Interviewer: This site mixes exposed leucines and phenylalanines with charged side chains, so a binder must cover greasy surface without stranding charges away from water. The target is a bacterial protein, or perhaps one domain of it, with weak similarity to a toxin.

Its sequence is: MEFNWSDDKNNLLLELRNVCFEDVVTSISNGKLLNIEKNPSKNFDNQYCLVVEISHYVYVVPFIKDKDLFFLKTIFPSRKQTKKYLGG

The starting minibinder, of 90 residues, is: NLLERLIELAYKLEELIAERKEKLKKSEKPVSKEIKDKIKTLLKKLVQMENVLFEMVESEEEGEDTEKFVVKLKAIIKDIEKIYEEVKNQ

The two are predicted to dock like this:
């Protein structure tokens, strides 16, 4: 399983959201991958989302899978997933 | 629906800006600091648009009014289009 991403996007996420794709990879390595969902949104039928816990909050990480490559598109916090997995 | 179309537009704009950035990198002509700064601004505005979209999705799921997010999105999209035209015309 190989991860990649846009360096520009990663830097902006760190600046604007205080989270980066390395945090996602680290959380997965530490057993904090809570789920992998096929994107239920009608917007992106062929996308998947990683559901990961980072520092006691749950994030949704949309990605595109191409064979063994997981290209991570973004990281956003989810109130809904945090309530579901962490109770609030 | 409107939210679905706005998300599709955001991803289309992201693709267009990435393609333009790649095209400029392949050009033999040096890219000015002004154009580099405009591309950085575009990428930052795309992240801001993404923030508003995610807030809109969560507010809609909680049954809250989303009109204020539509207003913010239209303004951000207009800014992106203006700056992109400046980059494209260089």
């Amino acid at each position: 399983m190989e991860f990649n991403w846009s360096d520009d996007k990663n830097n902006l996420l760190l600046e604007l959201r205080n989270v980066c794709f390395e945090d996602v990879v680290t959380s997965i390595s530490n057993g904090k991958l809570l789920n992998i969902e096929k994107n239920p949104s009608k917007n992106f039928d062929n996308q998947y989302c990683l559901v990961v816990e980072i520092s006691h909050y749950v994030y949704v990480v949309p990605f595109i899978k191409d064979k063994d490559l997981f290209f991570l598109k973004t990281i956003f916090p989810s109130r809904k997933q945090t309530k579901k997995y962490l109770g609030g | 629906n409107l939210l679905e179309r706005l998300i599709e537009l955001a991803y289309k704009l992201e693709e267009l800006i990435a393609e333009r950035k790649e095209k400029l990198k392949k050009s033999e002509k040096p890219v000015s600091k002004e154009i580099k700064d405009k591309i950085k601004t575009l990428l930052k505005k795309l992240v801001q648009m993404e923030n508003v979209l995610f807030e809109m999705v969560e507010s809609e799921e909680e049954g809250e009014d989303t009109e204020k997010f539509v207003v913010k999105l239209k303004a951000i999209i207009k800014d992106i289009e203006k700056i992109y035209e400046e980059v494209k015309n260089q």

How do they meet?

Designer: The binder's second helix runs from target Leu12 and Arg17 across to Phe76 and Arg79, while its first helix reaches target Asn43 and Phe44. All structures and binding effects here are computed, not measured, and may be mistaken.

Interviewer: What happens with Ile7Val and Asn51Tyr?

Designer: Binder Ile7, in the first helix, touches target Asn43 and Phe44; Asn51, in the second, hydrogen-bonds to target Arg17. The mutant ranks better and becomes the parent. Val7 keeps only Phe44, but Tyr51 lies against target Leu13, Arg17, Phe76 and Pro77 and hydrogen-bonds to the Ile75 backbone. The ring's broader coverage may explain the gain, though neither mutation is isolated.

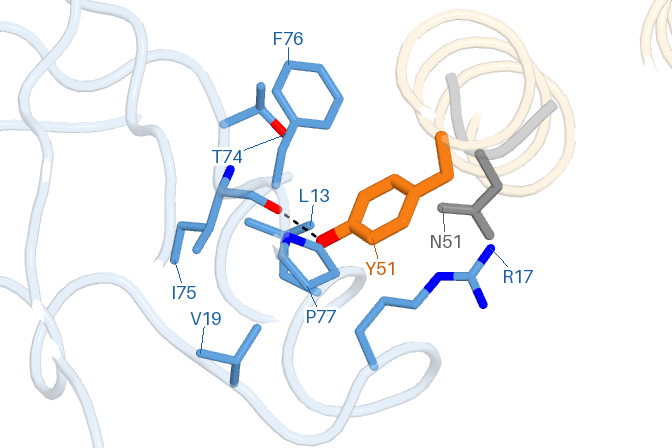
Asn51Tyr near target Leu13, Arg17 and Phe76, with the old side chain gray, the new one orange and target residues blue. In every panel, a dashed line is a polar contact in that particular model; the text counts only contacts that most of the models share.

Interviewer: And Val47Asp, Tyr51Gln and Glu58Leu together?

Designer: Flanking Tyr51 on the second helix, Val47 nestles among target Lys9, Leu12 and Leu16, while Glu58 hydrogen-bonds to target Ser78 and the Arg79 backbone. The combination is predicted to weaken binding greatly. No reliable bound arrangement emerges, so I can only infer that changing all three sites removes too much support.

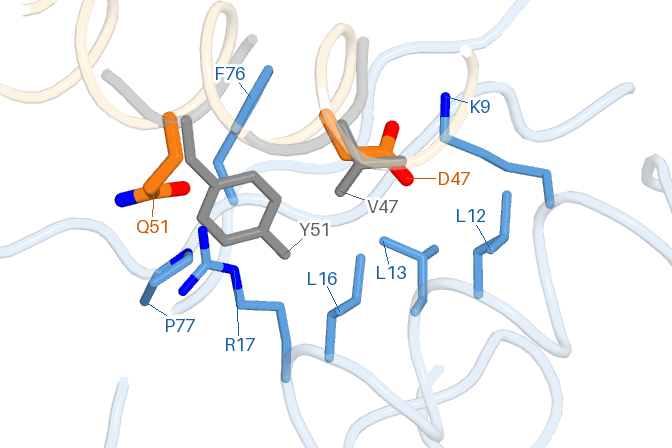
Tyr51Gln and Val47Asp near target Leu12, Leu16, Arg17 and Phe76.

Interviewer: What about Lys21Arg with Glu58Arg?

Designer: Lys21, on the binder's first helix, forms a salt bridge with target Asp8, and Glu58 sits against target Ser78 and Lys80. This mutant ranks far worse and cannot be placed with confidence. Position 21 keeps its charge, so the likelier problem is the reversal at 58, beside the target's positive Arg79 and Lys80.

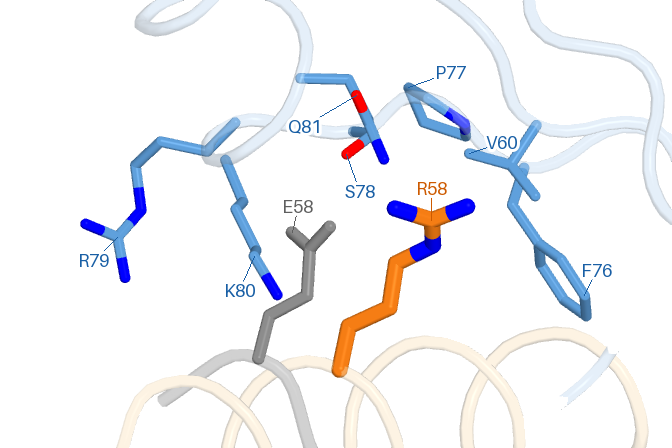
Glu58Arg beside target Ser78, Arg79 and Lys80.

Interviewer: How do Leu3Lys, Leu43Met and Tyr51Glu fare?

Designer: Binder Leu3 has no lasting target contact, Leu43 touches target Leu12, and Tyr51 covers the patch around target Arg17. Predicted binding is about unchanged, and the parent stays. Lys3 remains out of contact, Met43 adds target Asp8, and Glu51 forms a salt bridge with Arg17. These additions may offset the lost ring.

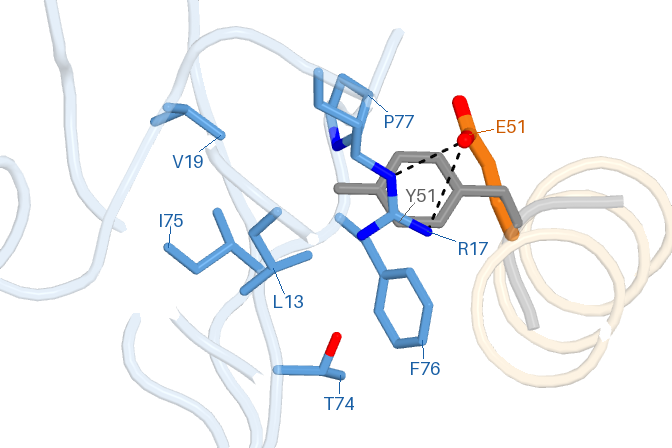
Tyr51Glu near target Leu13, Arg17 and Phe76.

Interviewer: What do Val7Ile and Arg20Leu do?

Designer: Both are on the first helix, where Val7 touches target Phe44 and Arg20 has no regular partner on the target. The pair is predicted to improve binding, and both are carried forward. Ile7 now meets target Asn43 instead, and Leu20 stays off the interface. The contacts do not clearly explain the gain.

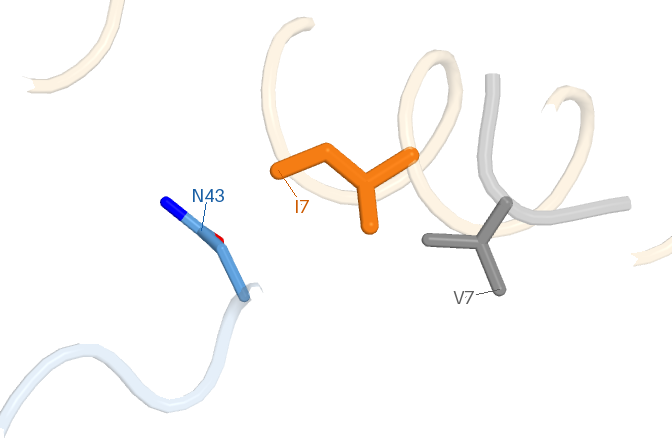
Val7Ile beside target Asn43.

Interviewer: Suppose the mutations are Lys44Asp, Val47Asp and Glu50Phe.

Designer: Binder Lys44 pairs with target Glu15 and, like Val47, covers target Leu12 and Leu16. Binder Glu50 pairs with target Lys9 and hydrogen-bonds to Thr74. The mutant ranks far worse. Asp47 gains salt bridges to target Lys9 and Arg17, but Asp44 loses Glu15, neither aspartate reaches Leu16, and Phe50 only grazes target Phe44 and Phe76. The new charge pairs apparently cannot repay those losses.

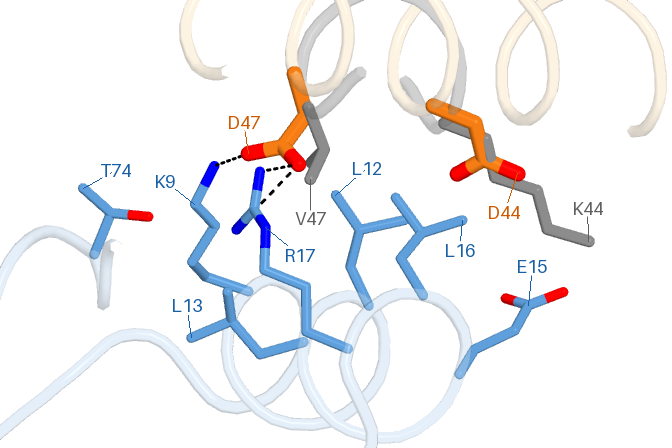
Val47Asp and Lys44Asp near target Lys9, Leu12, Glu15 and Leu16.

Interviewer: And Val47Asp with Glu58His?

Designer: Binder Val47 rests on the target's leucines, and Glu58 bonds to its loop at Ser78. The changes are predicted to impair binding severely. Asp47 again pairs with target Lys9 and Arg17, but binder Tyr51 loses target Leu13, Arg17 and Ile75, and His58 shifts to target Pro40. Stripping water from a carboxylate beside leucines is probably costly, as may be losing Glu58's hydrogen bonds.

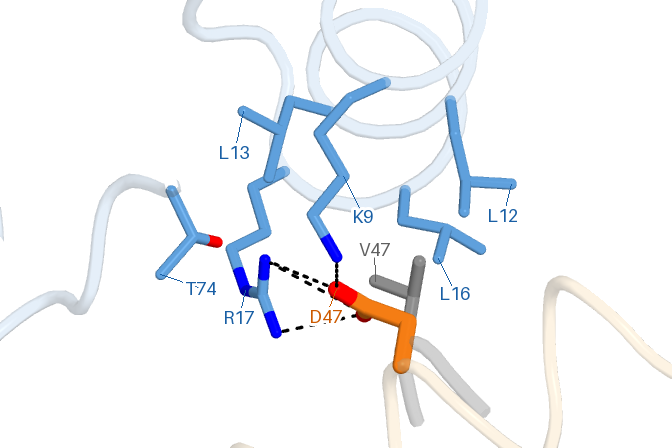
Val47Asp among target Lys9, Leu12, Leu16 and Arg17.

Interviewer: Where does Lys21Tyr with Phe54Leu rank?

Designer: Binder Lys21 pairs with target Asp8, while Phe54, on the second helix, sits among target Phe44, Val60, Phe76 and Ser78. The mutant ranks far worse, with no dependable model of the complex. Leucine may fill that largely hydrophobic hollow less well than a flat ring, but tyrosine also removes the charge that paired with Asp8.

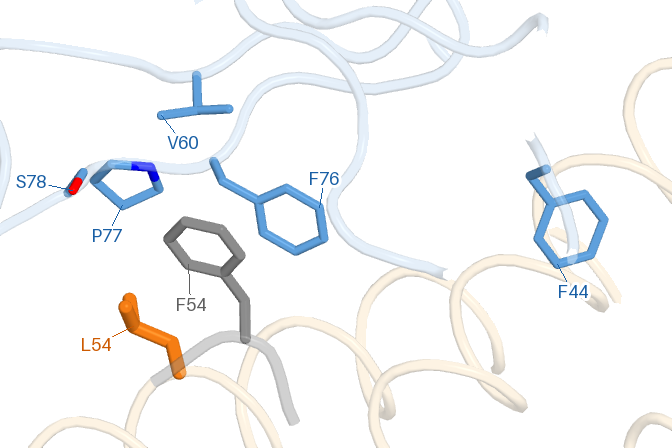
Phe54Leu near target Phe44, Val60 and Phe76.

Interviewer: What about Glu50Leu and Phe54Tyr?

Designer: Binder Glu50 engages target Lys9 and Thr74, one helical turn from Phe54 in its hollow. This pair is predicted to weaken binding sharply. Tyr54 keeps target Val60, Phe76 and Ser78 but loses Phe44, and Leu50 merely brushes Phe76. I suspect the missing polar bonds at 50, though the added hydroxyl could also cost something.

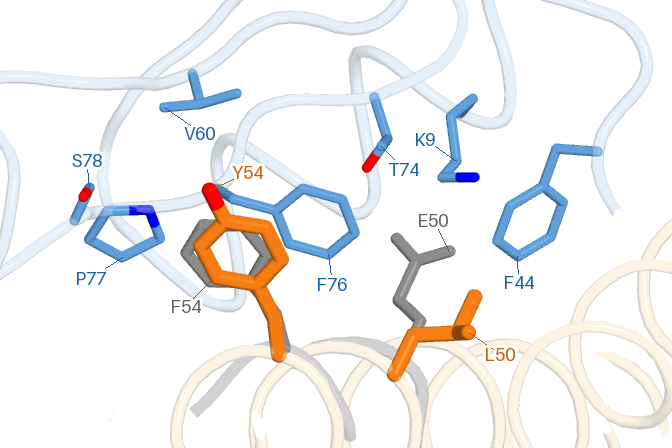
Phe54Tyr and Glu50Leu near target Lys9, Val60, Thr74 and Phe76.

Interviewer: And Tyr11Phe with Glu50Trp?

Designer: Tyr11, on the binder's first helix, hydrogen-bonds to the target's Asn43 backbone, and Glu50 holds target Lys9 and Thr74. The mutant ranks far worse, and its placement is uncertain. Phenylalanine lacks the hydroxyl and bulky tryptophan lacks the charge, so either could contribute.

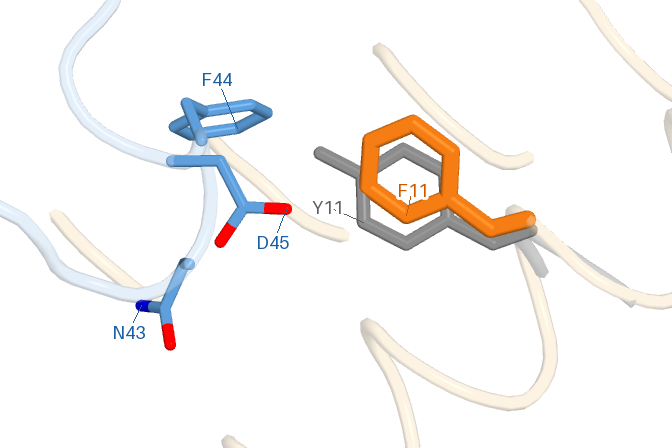
Tyr11Phe near target Asn43, Phe44 and Asp45.

Interviewer: What follows from Val57Asp and Glu58Leu?

Designer: Binder Val57 skims target Ser41 and Phe44, while Glu58 bonds to target Ser78 and the Arg79 backbone. Together the mutations are predicted to impair binding greatly. Both new residues make only glancing contact, and binder Glu64 loses its salt bridge to Arg79. Leucine's side chain cannot accept hydrogen bonds, which may loosen this end of the interface.

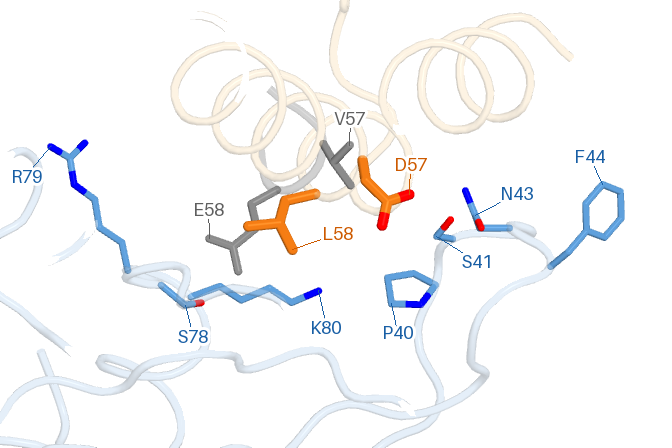
Glu58Leu and Val57Asp near target Ser41, Ser78, Arg79 and Lys80.

Interviewer: How about Ala10Tyr, Lys40His and Val57Gly?

Designer: Binder Ala10 is off the interface, Lys40 on the second helix pairs with target Glu15, and Val57 lightly brushes target Ser41 and Phe44. The set is predicted to strengthen binding and becomes the parent. His40 hydrogen-bonds to Glu15, while Tyr10 and Gly57 make no persistent contact. Elsewhere, binder Ile7 gains target Phe44, Leu43 gains target Leu12, and Val47's backbone bonds to target Arg17, although Lys44 and Tyr51 lose some contacts. A subtle reseating is plausible, but no single mutation can take credit.

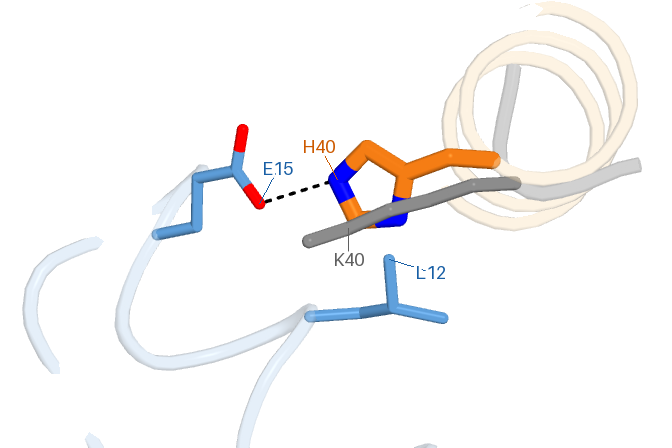
Lys40His beside target Leu12 and Glu15.

Interviewer: What do Leu43Ile and Phe54Pro give?

Designer: Binder Leu43 touches target Leu12, and Phe54 now meets target Val60, Phe76 and Ser78. The mutant ranks far worse. Ile43 keeps Leu12, whereas Pro54 touches target Asn43, Phe44 and Phe76 and loses Val60 and Ser78. Proline removes the aromatic ring and a backbone hydrogen-bond donor, so it probably disturbs the helix as well as the fit.

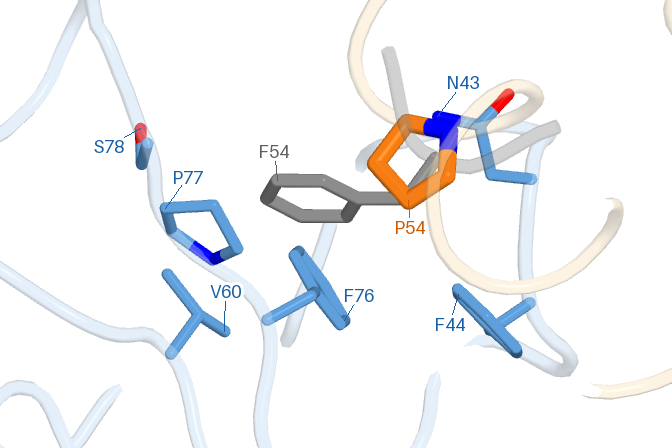
Phe54Pro near target Asn43, Phe44, Val60 and Phe76.

Interviewer: And Ile7Leu with Phe54Arg?

Designer: Binder Ile7 lies against target Asn43 and Phe44, and Phe54 reaches target Val60, Phe76 and Ser78. This one ranks worse, though less drastically. Leu7 keeps both partners, while Arg54 touches Phe44 and Phe76 but misses Val60. Arginine's long chain and flat tip may partly mimic the ring, at the price of putting charge in a greasy place.

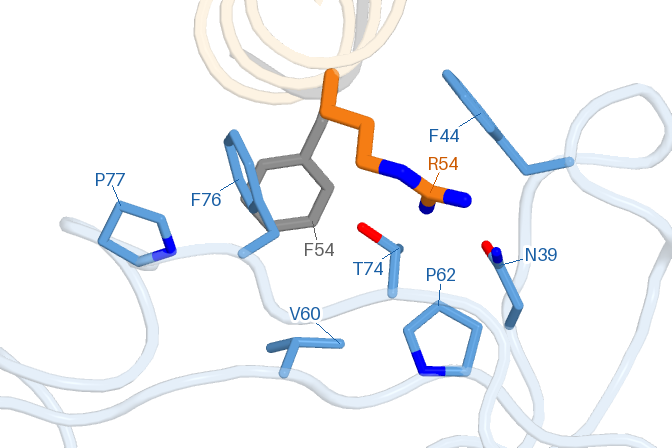
Phe54Arg near target Phe44, Val60 and Phe76.

Interviewer: What is predicted for Glu4His and His40Asn?

Designer: Binder Glu4 touches target Asn43, and His40 hydrogen-bonds to target Glu15. The mutant ranks about level with the parent, which is retained. His4 grazes target Lys42, Asn40 has no stable contact, and binder Glu50 gains a salt bridge to target Arg17. Either the lost edge contacts matter little, or that bridge compensates.

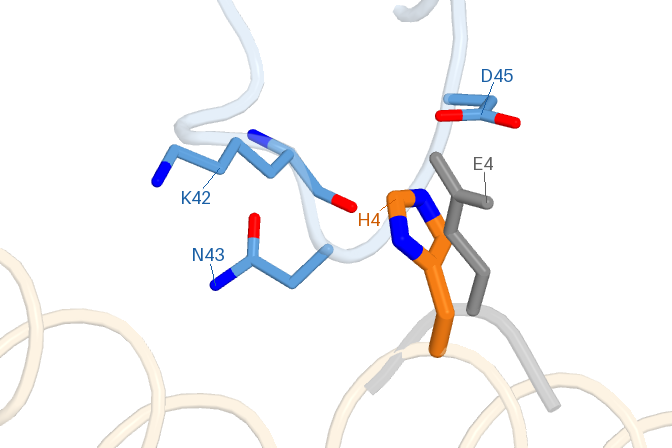
Glu4His near target Lys42, Asn43 and Asp45.

Interviewer: And Glu50Tyr with Tyr51Glu?

Designer: Binder Glu50 bonds to target Lys9 and Thr74, while Tyr51 covers target Arg17, Phe76 and Pro77. The swap is predicted to weaken binding greatly. Tyr50 touches target Phe44, Pro62, Thr74 and Phe76 without the old polar bonds, and Glu51 pairs with Arg17. Since Glu51 is tolerated in another mutant, losing the carboxylate at 50 is the likelier cause.

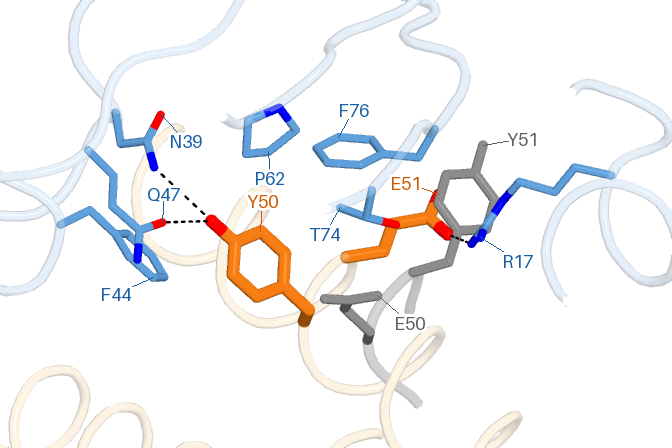
Glu50Tyr and Tyr51Glu near target Arg17, Phe44, Thr74 and Phe76.

Interviewer: Which design ranks best overall?

Designer: The one carrying Ala10Tyr, Arg20Leu, Lys40His, Asn51Tyr and Val57Gly, with position 7 back at isoleucine. It ranks far better than the start, and its interface is predicted with confidence.

Its sequence is: NLLERLIELYYKLEELIAELKEKLKKSEKPVSKEIKDKIHTLLKKLVQMEYVLFEMGESEEEGEDTEKFVVKLKAIIKDIEKIYEEVKNQ

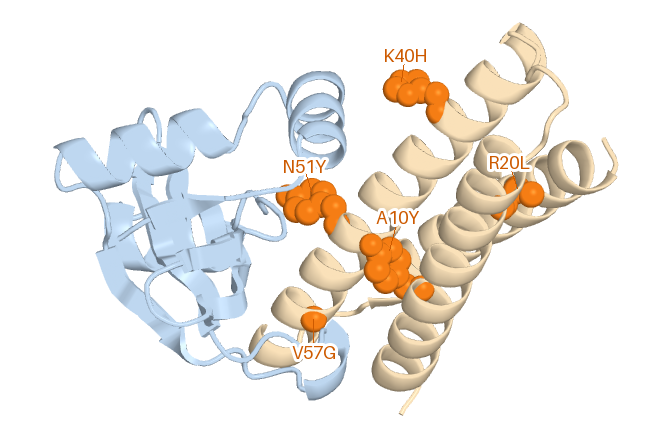
The final complex, with the target pale blue, the binder pale orange and side chains that differ from the start as orange spheres.

Interviewer: So what does this target want from a binder?

Designer: The predictions favor a helix that interleaves hydrophobic and acidic side chains. Binder position 47 suits a small hydrophobe against target Leu12 and Leu16, and 54 suits phenylalanine against target Val60 and Phe76. Glutamate at 50 serves target Lys9 and Thr74, and glutamate at 58 serves target Ser78 and Lys80. At 51, tyrosine over target Arg17 and Pro77 is favored, though glutamate appears tolerable. Around these, binder Ile7 covers target Phe44, and Lys44, Glu61 and Glu64 pair with target Glu15, Lys80 and Arg79, respectively. Binder positions 4 and 40 seem more forgiving.

Because the mutations come in groups, each preference is an inference. Still, the predictions argue against aspartate at 47, against replacing the phenylalanine at 54, and against trading the carboxylates at 50 or 58 for greasy or aromatic side chains, or for a positive one at 58.